The target is a nuclear transport factor 2 family protein from Erythrobacteraceae.

Target sequence: MRTGKIQAIAALGLTAILSGPALAETPDKRGIAAFVAAAQKATSTGEPEDIEAYVAFMTPDVVDEHVPYGVEFTGRDFFRENLPNKAQTVVSLTYSLDRIVRGQDFALVSYDYESIERAGEETVTYTGRWILSLEYDEAGLVKRIRRFRG

Starting minibinder: SEEIEKKKKEVRELFDTELVEKYFKEGKFSKALEMLIDFMKKYPKLVFAAMLVQEEEMKNAGLKTGSVSD

Here is the predicted structure of the unmutated complex.
């Protein structure tokens, strides 16, 4: 049993299992990095296999909240329907994972991005940083993504 | 950098990091997260600095954190 916090249950040297509502548990650092890598791959390629690998990290009713734009989208189907078109504009996409802050049932993730995209007959390079808030269900699947400009 | 340290100072002045740390220590994670998300929505220019401050406060409280780049 993994514990991620200084809490009263650690003082007794016992791992407590709560029997009420199931407790969500955040994946370890490698699992969170794998989520970011899957996002990069699916967004870069738009291939069905890559998109399925990405949404497999998520609950079926996942909410993807884009905070700077004030919009949100629900369900894995949003990614299946939109990432193929997005990928057609992508020449190159790189996410560089910087920091992960893990809580019991959430993570904050920062990553830098470089996206080289087609703009008519030219290419345009976009760079920036996103900060994600990821909320998890009891199976360790992402149930909500909040995207903040970093 | 000097710019990020200035923004972290602004976060500590505007955000009750001690209350959020107390909620984390008491296991009230949903309340702590709600406060942090509300702050980050209200002050979009301080989001990264708020994340860094939160990481520091969790380390000071002995909670697990990590930088992938380290």
């Amino acid at each position: 049993m993994r514990t991620g916090k200084i809490q009263a249950i650690a003082a007794l040297g016992l791992t407590a299992i709560l029997s009420g509502p199931a407790l969500a548990e955040t994946p370890d650092k490698r699992g969170i990095a794998a989520f970011v890598a899957a996002a990069q791959k699916a967004t870069s390629t738009g291939e069905p296999e890559d998109i399925e690998a990405y949404v497999a990290f998520m609950t079926p009713d996942v909410v993807d909240e884009h905070v700077p734009y004030g919009v949100e989208f629900t369900g894995r189907d949003f990614f299946r329907e939109n990432l193929p078109n997005k990928a057609q504009t992508v020449v190159s996409l790189t996410y560089s994972l910087d920091r992960i802050v893990r809580g019991q049932d959430f993570a904050l993730v920062s990553y830098d991005y470089e996206s080289i995209e087609r703009a008519g007959e030219e290419t345009v390079t976009y760079t920036g940083r996103w900060i994600l808030s990821l909320e998890y269900d009891e199976a360790g699947l992402v149930k909500r993504i909040r995207r903040f400009r970093g | 950098s000097e710019e990020i340290e200035k923004k972290k100072k602004e976060v500590r002045e505007l955000f009750d990091t001690e209350l959020v740390e107390k909620y984390f220590k008491e296991g009230k994670f949903s309340k702590a997260l709600e406060m942090l998300i509300d702050f980050m929505k209200k002050y979009p220019k301080l989001v990264f600095a708020a994340m860094l401050v939160q990481e520091e406060e969790m380390k000071n409280a002995g909670l697990k954190t990590g930088s992938v780049s380290d």

Every structure and binding outcome here was predicted, not measured.

## Trial 1: Positions 29 and 66

We begin with two edits to the binder, Phe29 to Glu and Gly66 to Leu. All told, this variant was predicted to bind more strongly. In helix 3, Phe29 had touched only the target's Gln104. Glu29 hydrogen-bonded to that residue's backbone and also reached Gly103 and Phe106, though it sat near the like-charged Asp105. In the binder's tail, Leu66 added a side chain against the target's Lys29 and Arg102. Either edit could explain the gain, and both were carried forward.

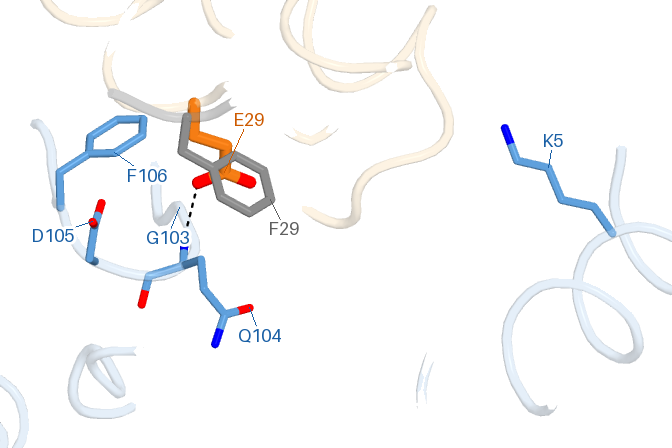
Phe29 to Glu near the target's Gly103, Gln104, Asp105 and Phe106, with the old side chain gray, the new one orange and target residues blue. These views use one predicted model apiece and draw its polar contacts as dashes; a bond that most other predictions lack is treated as absent in the text.

## Trial 2: Position 57

Next came Glu57 to Ala, in helix 4, which seemed in the prediction to help binding. Neither side chain made steady contact with the target, so the interface offers no explanation. Alanine favors helices and may have steadied this one, but that is a guess. Ala57 joined the running best.

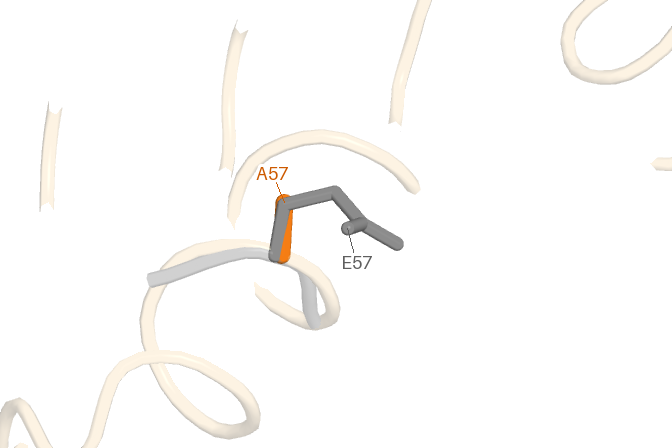
Glu57 to Ala, with no target residue close enough to be drawn.

## Trial 3: Position 29

Bearing Glu29 to Arg, the binder was predicted to bind far less strongly. You might expect a positive charge to suit the target's nearby Asp105, but Arg29 formed no salt bridge and only grazed Gln104. The backbone hydrogen bond was gone, along with the packing against Gly103 and Phe106. Fit against this target loop probably mattered more than charge, and Glu29 stayed.

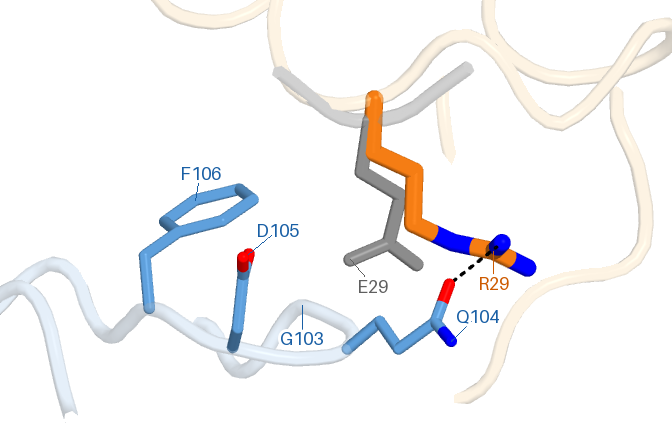
Glu29 to Arg beside the target's Gly103, Gln104, Asp105 and Phe106.

## Trial 4: Positions 47 and 51

Under Val47 to Phe and Met51 to Asn, the predicted affinity fell sharply. The variant could not be placed on the target with any confidence. From helix 4, Val47 had rested on the target's Ile131 and Phe148, while Met51 had stretched across Arg99, Leu108, Val109, Ser110 and Ile131. A bulky ring may have crowded this largely nonpolar patch, or a short polar amide may have covered it poorly. We cannot separate the two, and neither was kept.

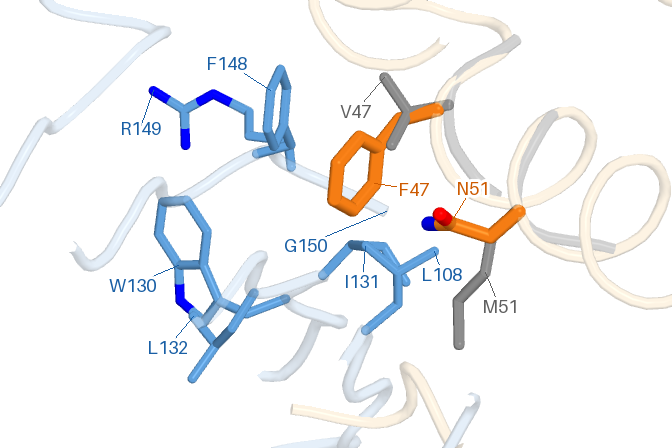
Val47 to Phe and Met51 to Asn, laid onto the earlier design's pose near the target's Leu108, Ile131 and Phe148.

## Trial 5: Position 58

The thing to know about Met58 to Ala is that it weakened the modelled interaction. Near the end of helix 4, Met58 had lain against the target's Val101 and Phe106, whereas alanine made no lasting contact. The long, flexible side chain was presumably needed to reach those hydrophobic residues, and it was retained.

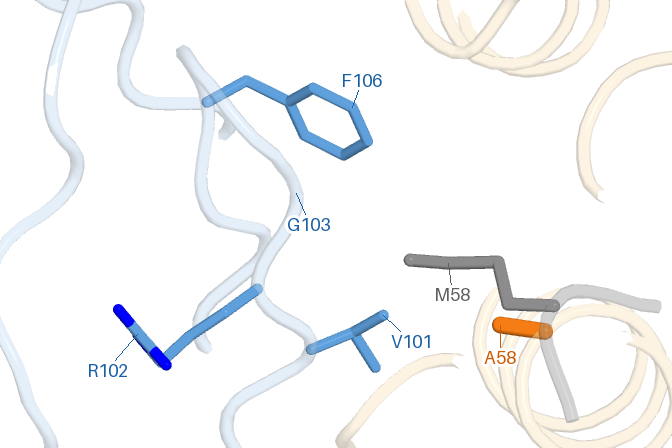
Met58 to Ala near the target's Val101, Arg102, Gly103 and Phe106.

## Trial 6: Position 37

All told, the Ile37 to Trp variant was predicted to bind more weakly. Ile37, in helix 3, had packed against the target's Arg146 and Phe148. Tryptophan kept both, reached Glu135 and hydrogen-bonded to Ser133, while the binder's Leu33 lost touch with Glu135. The added contacts do not explain a decline, although the large ring may have crowded its neighbor. The edit was dropped.

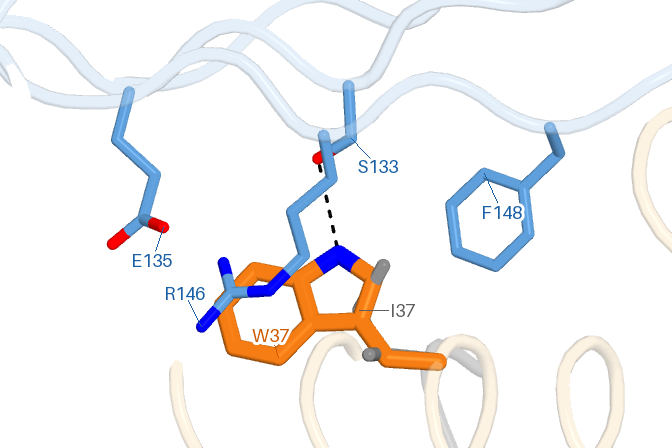
Ile37 to Trp among the target's Ser133, Glu135, Arg146 and Phe148.

## Trial 7: Position 24

Phe24 to Val, in helix 2, looked neutral for predicted binding. Phe24 had met the target only at Phe106, and the shorter valine no longer reached it. That aromatic contact was apparently dispensable, perhaps because other binder residues also covered Phe106. The running best was unchanged.

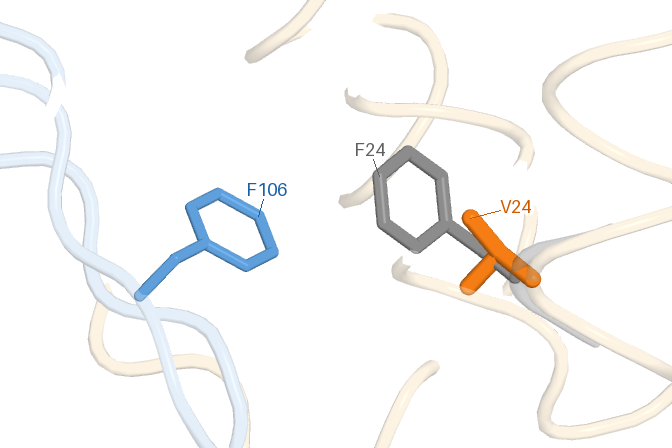
Phe24 to Val near the target's Phe106.

## Trial 8: Position 68

With Val68 to Ile, the binder was expected to bind with about the same strength. In the tail, Val68 had touched the target's Leu97 and Asp98 and made a backbone hydrogen bond to its Lys29. Ile68 instead packed against that lysine, Leu97 and Ile100. Swapping similar branched side chains seemed simply to trade contacts, and valine remained.

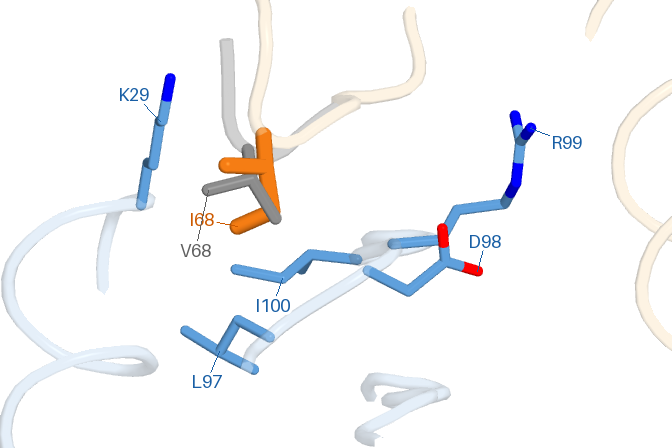
Val68 to Ile near the target's Lys29, Leu97, Asp98 and Ile100.

## Trial 9: Position 48

Under Phe48 to Leu, the computed affinity hardly moved. From helix 4, the phenyl ring had contacted the target's Arg129, Ile131 and Gly150, and leucine held on to Ile131 alone. That suggests the hydrophobic contact with Ile131 was the useful part of the ring's work. The edit was not adopted.

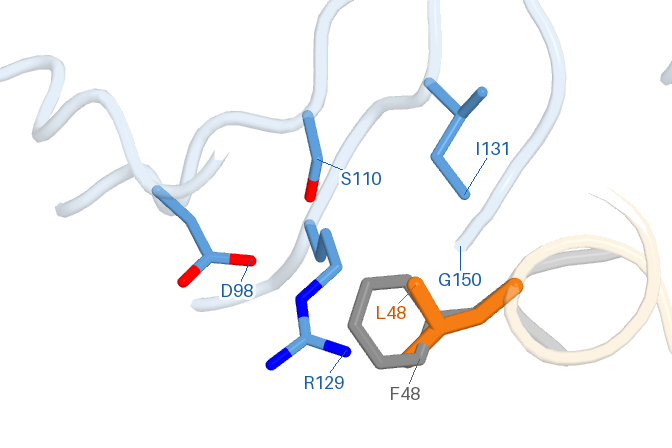
Phe48 to Leu near the target's Arg129, Ile131 and Gly150.

## Trial 10: Positions 33 and 68

Leu33 to Tyr and Val68 to Ala together left the predicted interaction much as it was. In helix 3, Tyr33 preserved leucine's packing on the target's Phe106 and Glu135 and added hydrogen bonds to Ser133, Glu135 and Arg146. Ala68 gave up the target's Leu97 and Asp98 and only brushed its Lys29. A gain may have cancelled a loss, or neither edit may have mattered. Both were set aside.

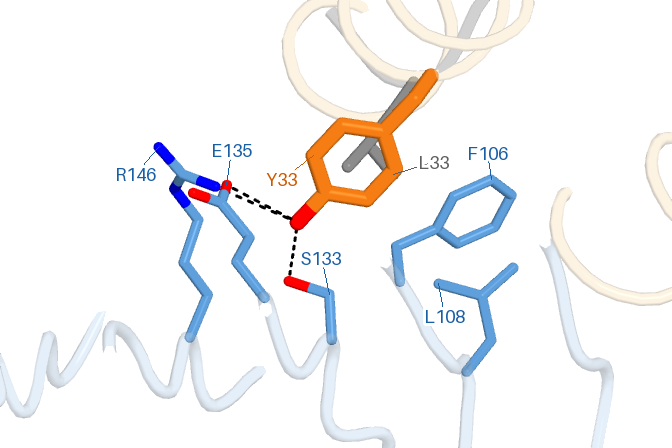
Leu33 to Tyr near the target's Phe106, Ser133, Glu135 and Arg146.

## Trial 11: Position 66

All told, the Leu66 to Ile variant was predicted to bind no differently. Both tail residues packed against the target's Lys29 and made a backbone hydrogen bond with Ile100, but isoleucine lost the contact with Arg102. The exact shape of this side chain seemed to matter little, and the running best stood.

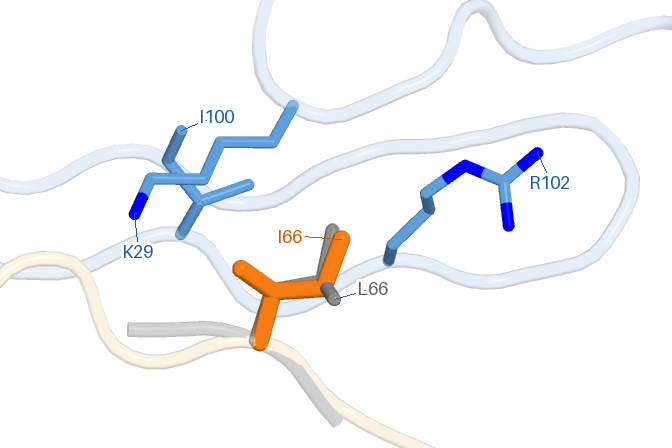
Leu66 to Ile near the target's Lys29, Ile100 and Arg102.

## Trial 12: Positions 48 and 66

Phe48 to Tyr, paired with Leu66 to Gly, appeared to help binding in the model. Tyr48 kept the ring against the target's Arg129 and Ile131 and gained a hydrogen bond to Asp98, a natural partner for a hydroxyl. Gly66, the starting residue, now made no steady contact, but the binder's neighboring Thr65 formed a backbone hydrogen bond with the target's Arg102. The hydroxyl, the rearranged tail or both could be responsible. Both edits entered the running best.

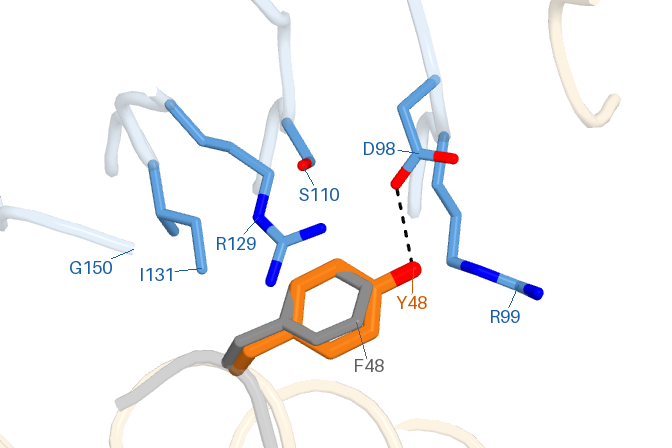
Phe48 to Tyr near the target's Asp98, Arg129 and Ile131.

## Trial 13: Position 55

Bearing Glu55 to Asn, the binder was predicted to bind less strongly. In helix 4, Glu55 had formed a salt bridge with the target's Arg99 and packed against Val101. The shorter, uncharged asparagine kept only the packing. The binder's Tyr48 picked up a hydrogen bond to Arg99, but its Met51 slipped off Ile131. The lost charge pair was the likeliest cause, and Glu55 stayed.

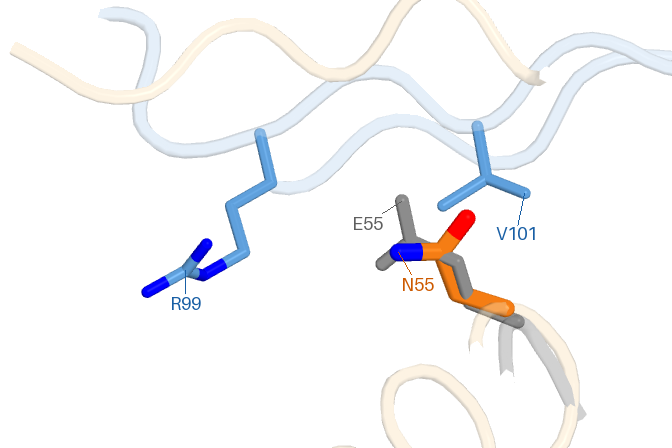
Glu55 to Asn beside the target's Arg99 and Val101.

## Trial 14: Position 37

Under Ile37 to Thr, the predicted affinity held roughly steady. The smaller, more polar threonine still touched the target's Arg146 but no longer Phe148. This position apparently tolerated losing bulk better than gaining a tryptophan. With no advantage to the edit, Ile37 remained.

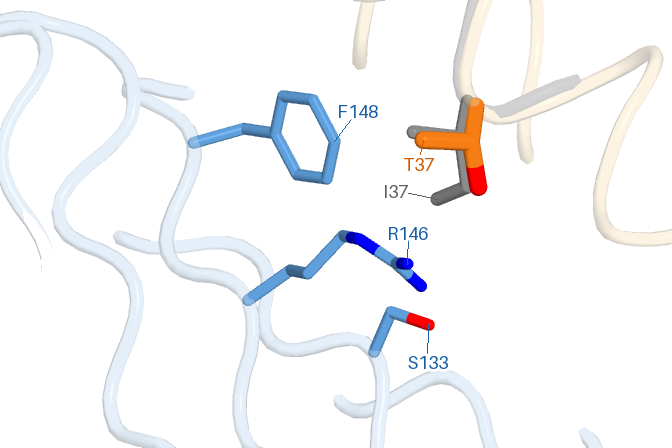
Ile37 to Thr near the target's Ser133, Arg146 and Phe148.

## Trial 15: Positions 29 and 51

The combination of Glu29 to Pro and Met51 to Leu weakened the computed interaction. Pro29 still met the target's Gln104 and Phe106, but lost Gly103 and the hydrogen bond to the Gln104 backbone. Branched Leu51 kept methionine's contacts with the target's Arg99, Leu108 and Ile131 but fell short of Ser110. Either loss could have contributed, and neither edit was carried forward.

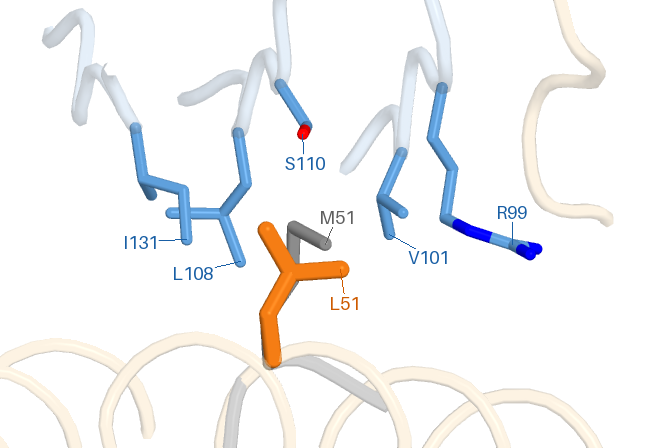
Met51 to Leu near the target's Arg99, Leu108, Ser110 and Ile131.

## Trial 16: Position 33

All told, the Leu33 to Trp variant was predicted to bind about as well as the running best. Tryptophan stayed on the target's Phe106 and exchanged Glu135 for Leu108, while the binder's Phe24 lost its own contact with Phe106. There seemed to be room for a large ring here, but no net benefit, so Leu33 was kept.

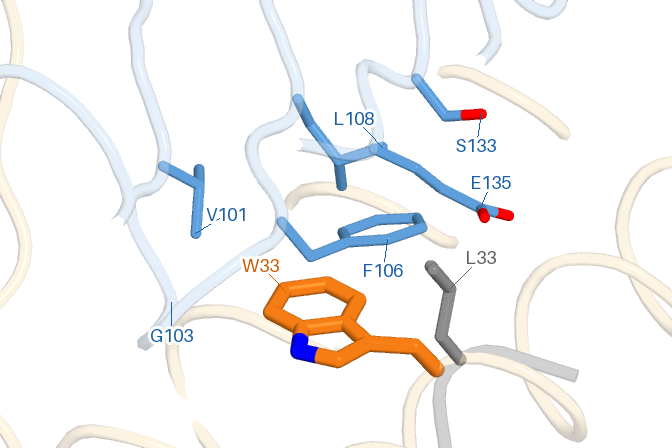
Leu33 to Trp near the target's Phe106, Leu108 and Glu135.

## Trial 17: Positions 37 and 58

Ile37 to Thr, together with Met58 to Tyr, seemed in the prediction to hurt binding badly. Thr37 again touched only the target's Arg146. Tyr58 hydrogen-bonded to the backbone of the target's Arg102 but abandoned methionine's packing on Val101 and Phe106, and the binder's Thr65 lost its bond to Arg102. Because Thr37 alone had been about neutral, suspicion falls on Tyr58, which, like alanine, left that hydrophobic pair without methionine's cover. Neither edit was kept.

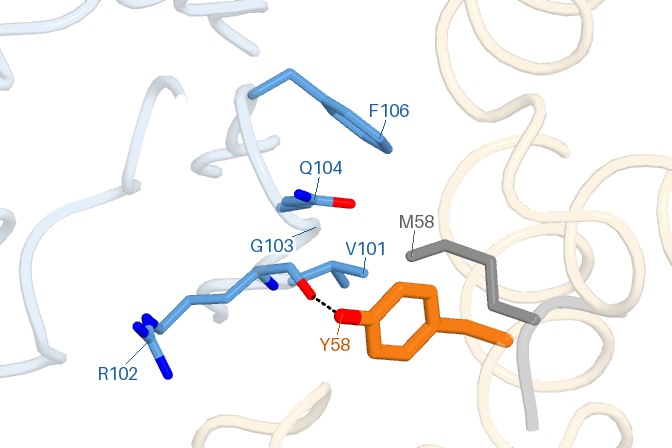
Met58 to Tyr near the target's Val101, Arg102 and Phe106.

## The overall best design

The best design came from trial 12. It differed from the start by Phe29 to Glu, Phe48 to Tyr and Glu57 to Ala, and was predicted to bind far more strongly, with a confidently modelled interface.

Final sequence: SEEIEKKKKEVRELFDTELVEKYFKEGKESKALEMLIDFMKKYPKLVYAAMLVQEEAMKNAGLKTGSVSD

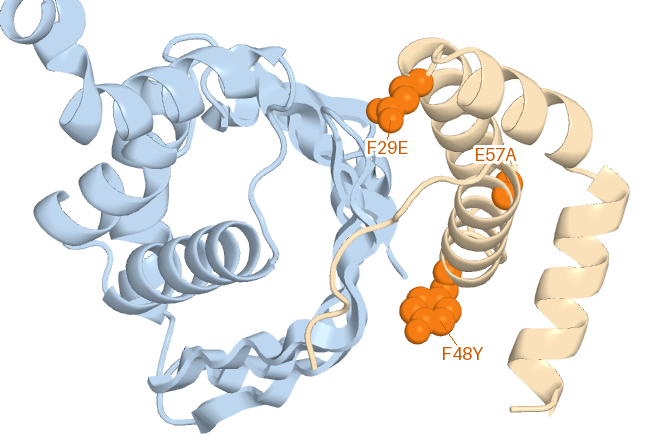
The whole final complex, with the target pale blue, the binder pale orange and side chains that differ from the start as orange spheres.

## What this target wants

The predictions favor a binder that lays helices 3 and 4 across the target's strands, covering Val101, Phe106, Leu108, Ile131 and Phe148 with nonpolar side chains. On the binder, the clearest case was flexible Met58. Val47 and Met51 also appeared central, though they were never edited singly.

Around that patch, the predictions favor binder Glu55 paired with the target's Arg99, and Glu29 hydrogen-bonded to the target's Gln104 backbone. Tyr48 reaching the target's Asp98 and Gly66 in the tail were favored as a pair, while Ala57 helped without steady contact. Binder positions 24, 33, 66 and 68 tolerated substitution, as did 37 for threonine and 48 for leucine.

The predictions argue against Arg29, Trp37, Asn55, and Ala or probably Tyr at 58, as well as Phe47 with Asn51 and Pro29 with Leu51. Extra hydrogen bonds did not reliably improve predicted binding, so preserve the hydrophobic cover and the salt bridge to the target's Arg99 before adding more.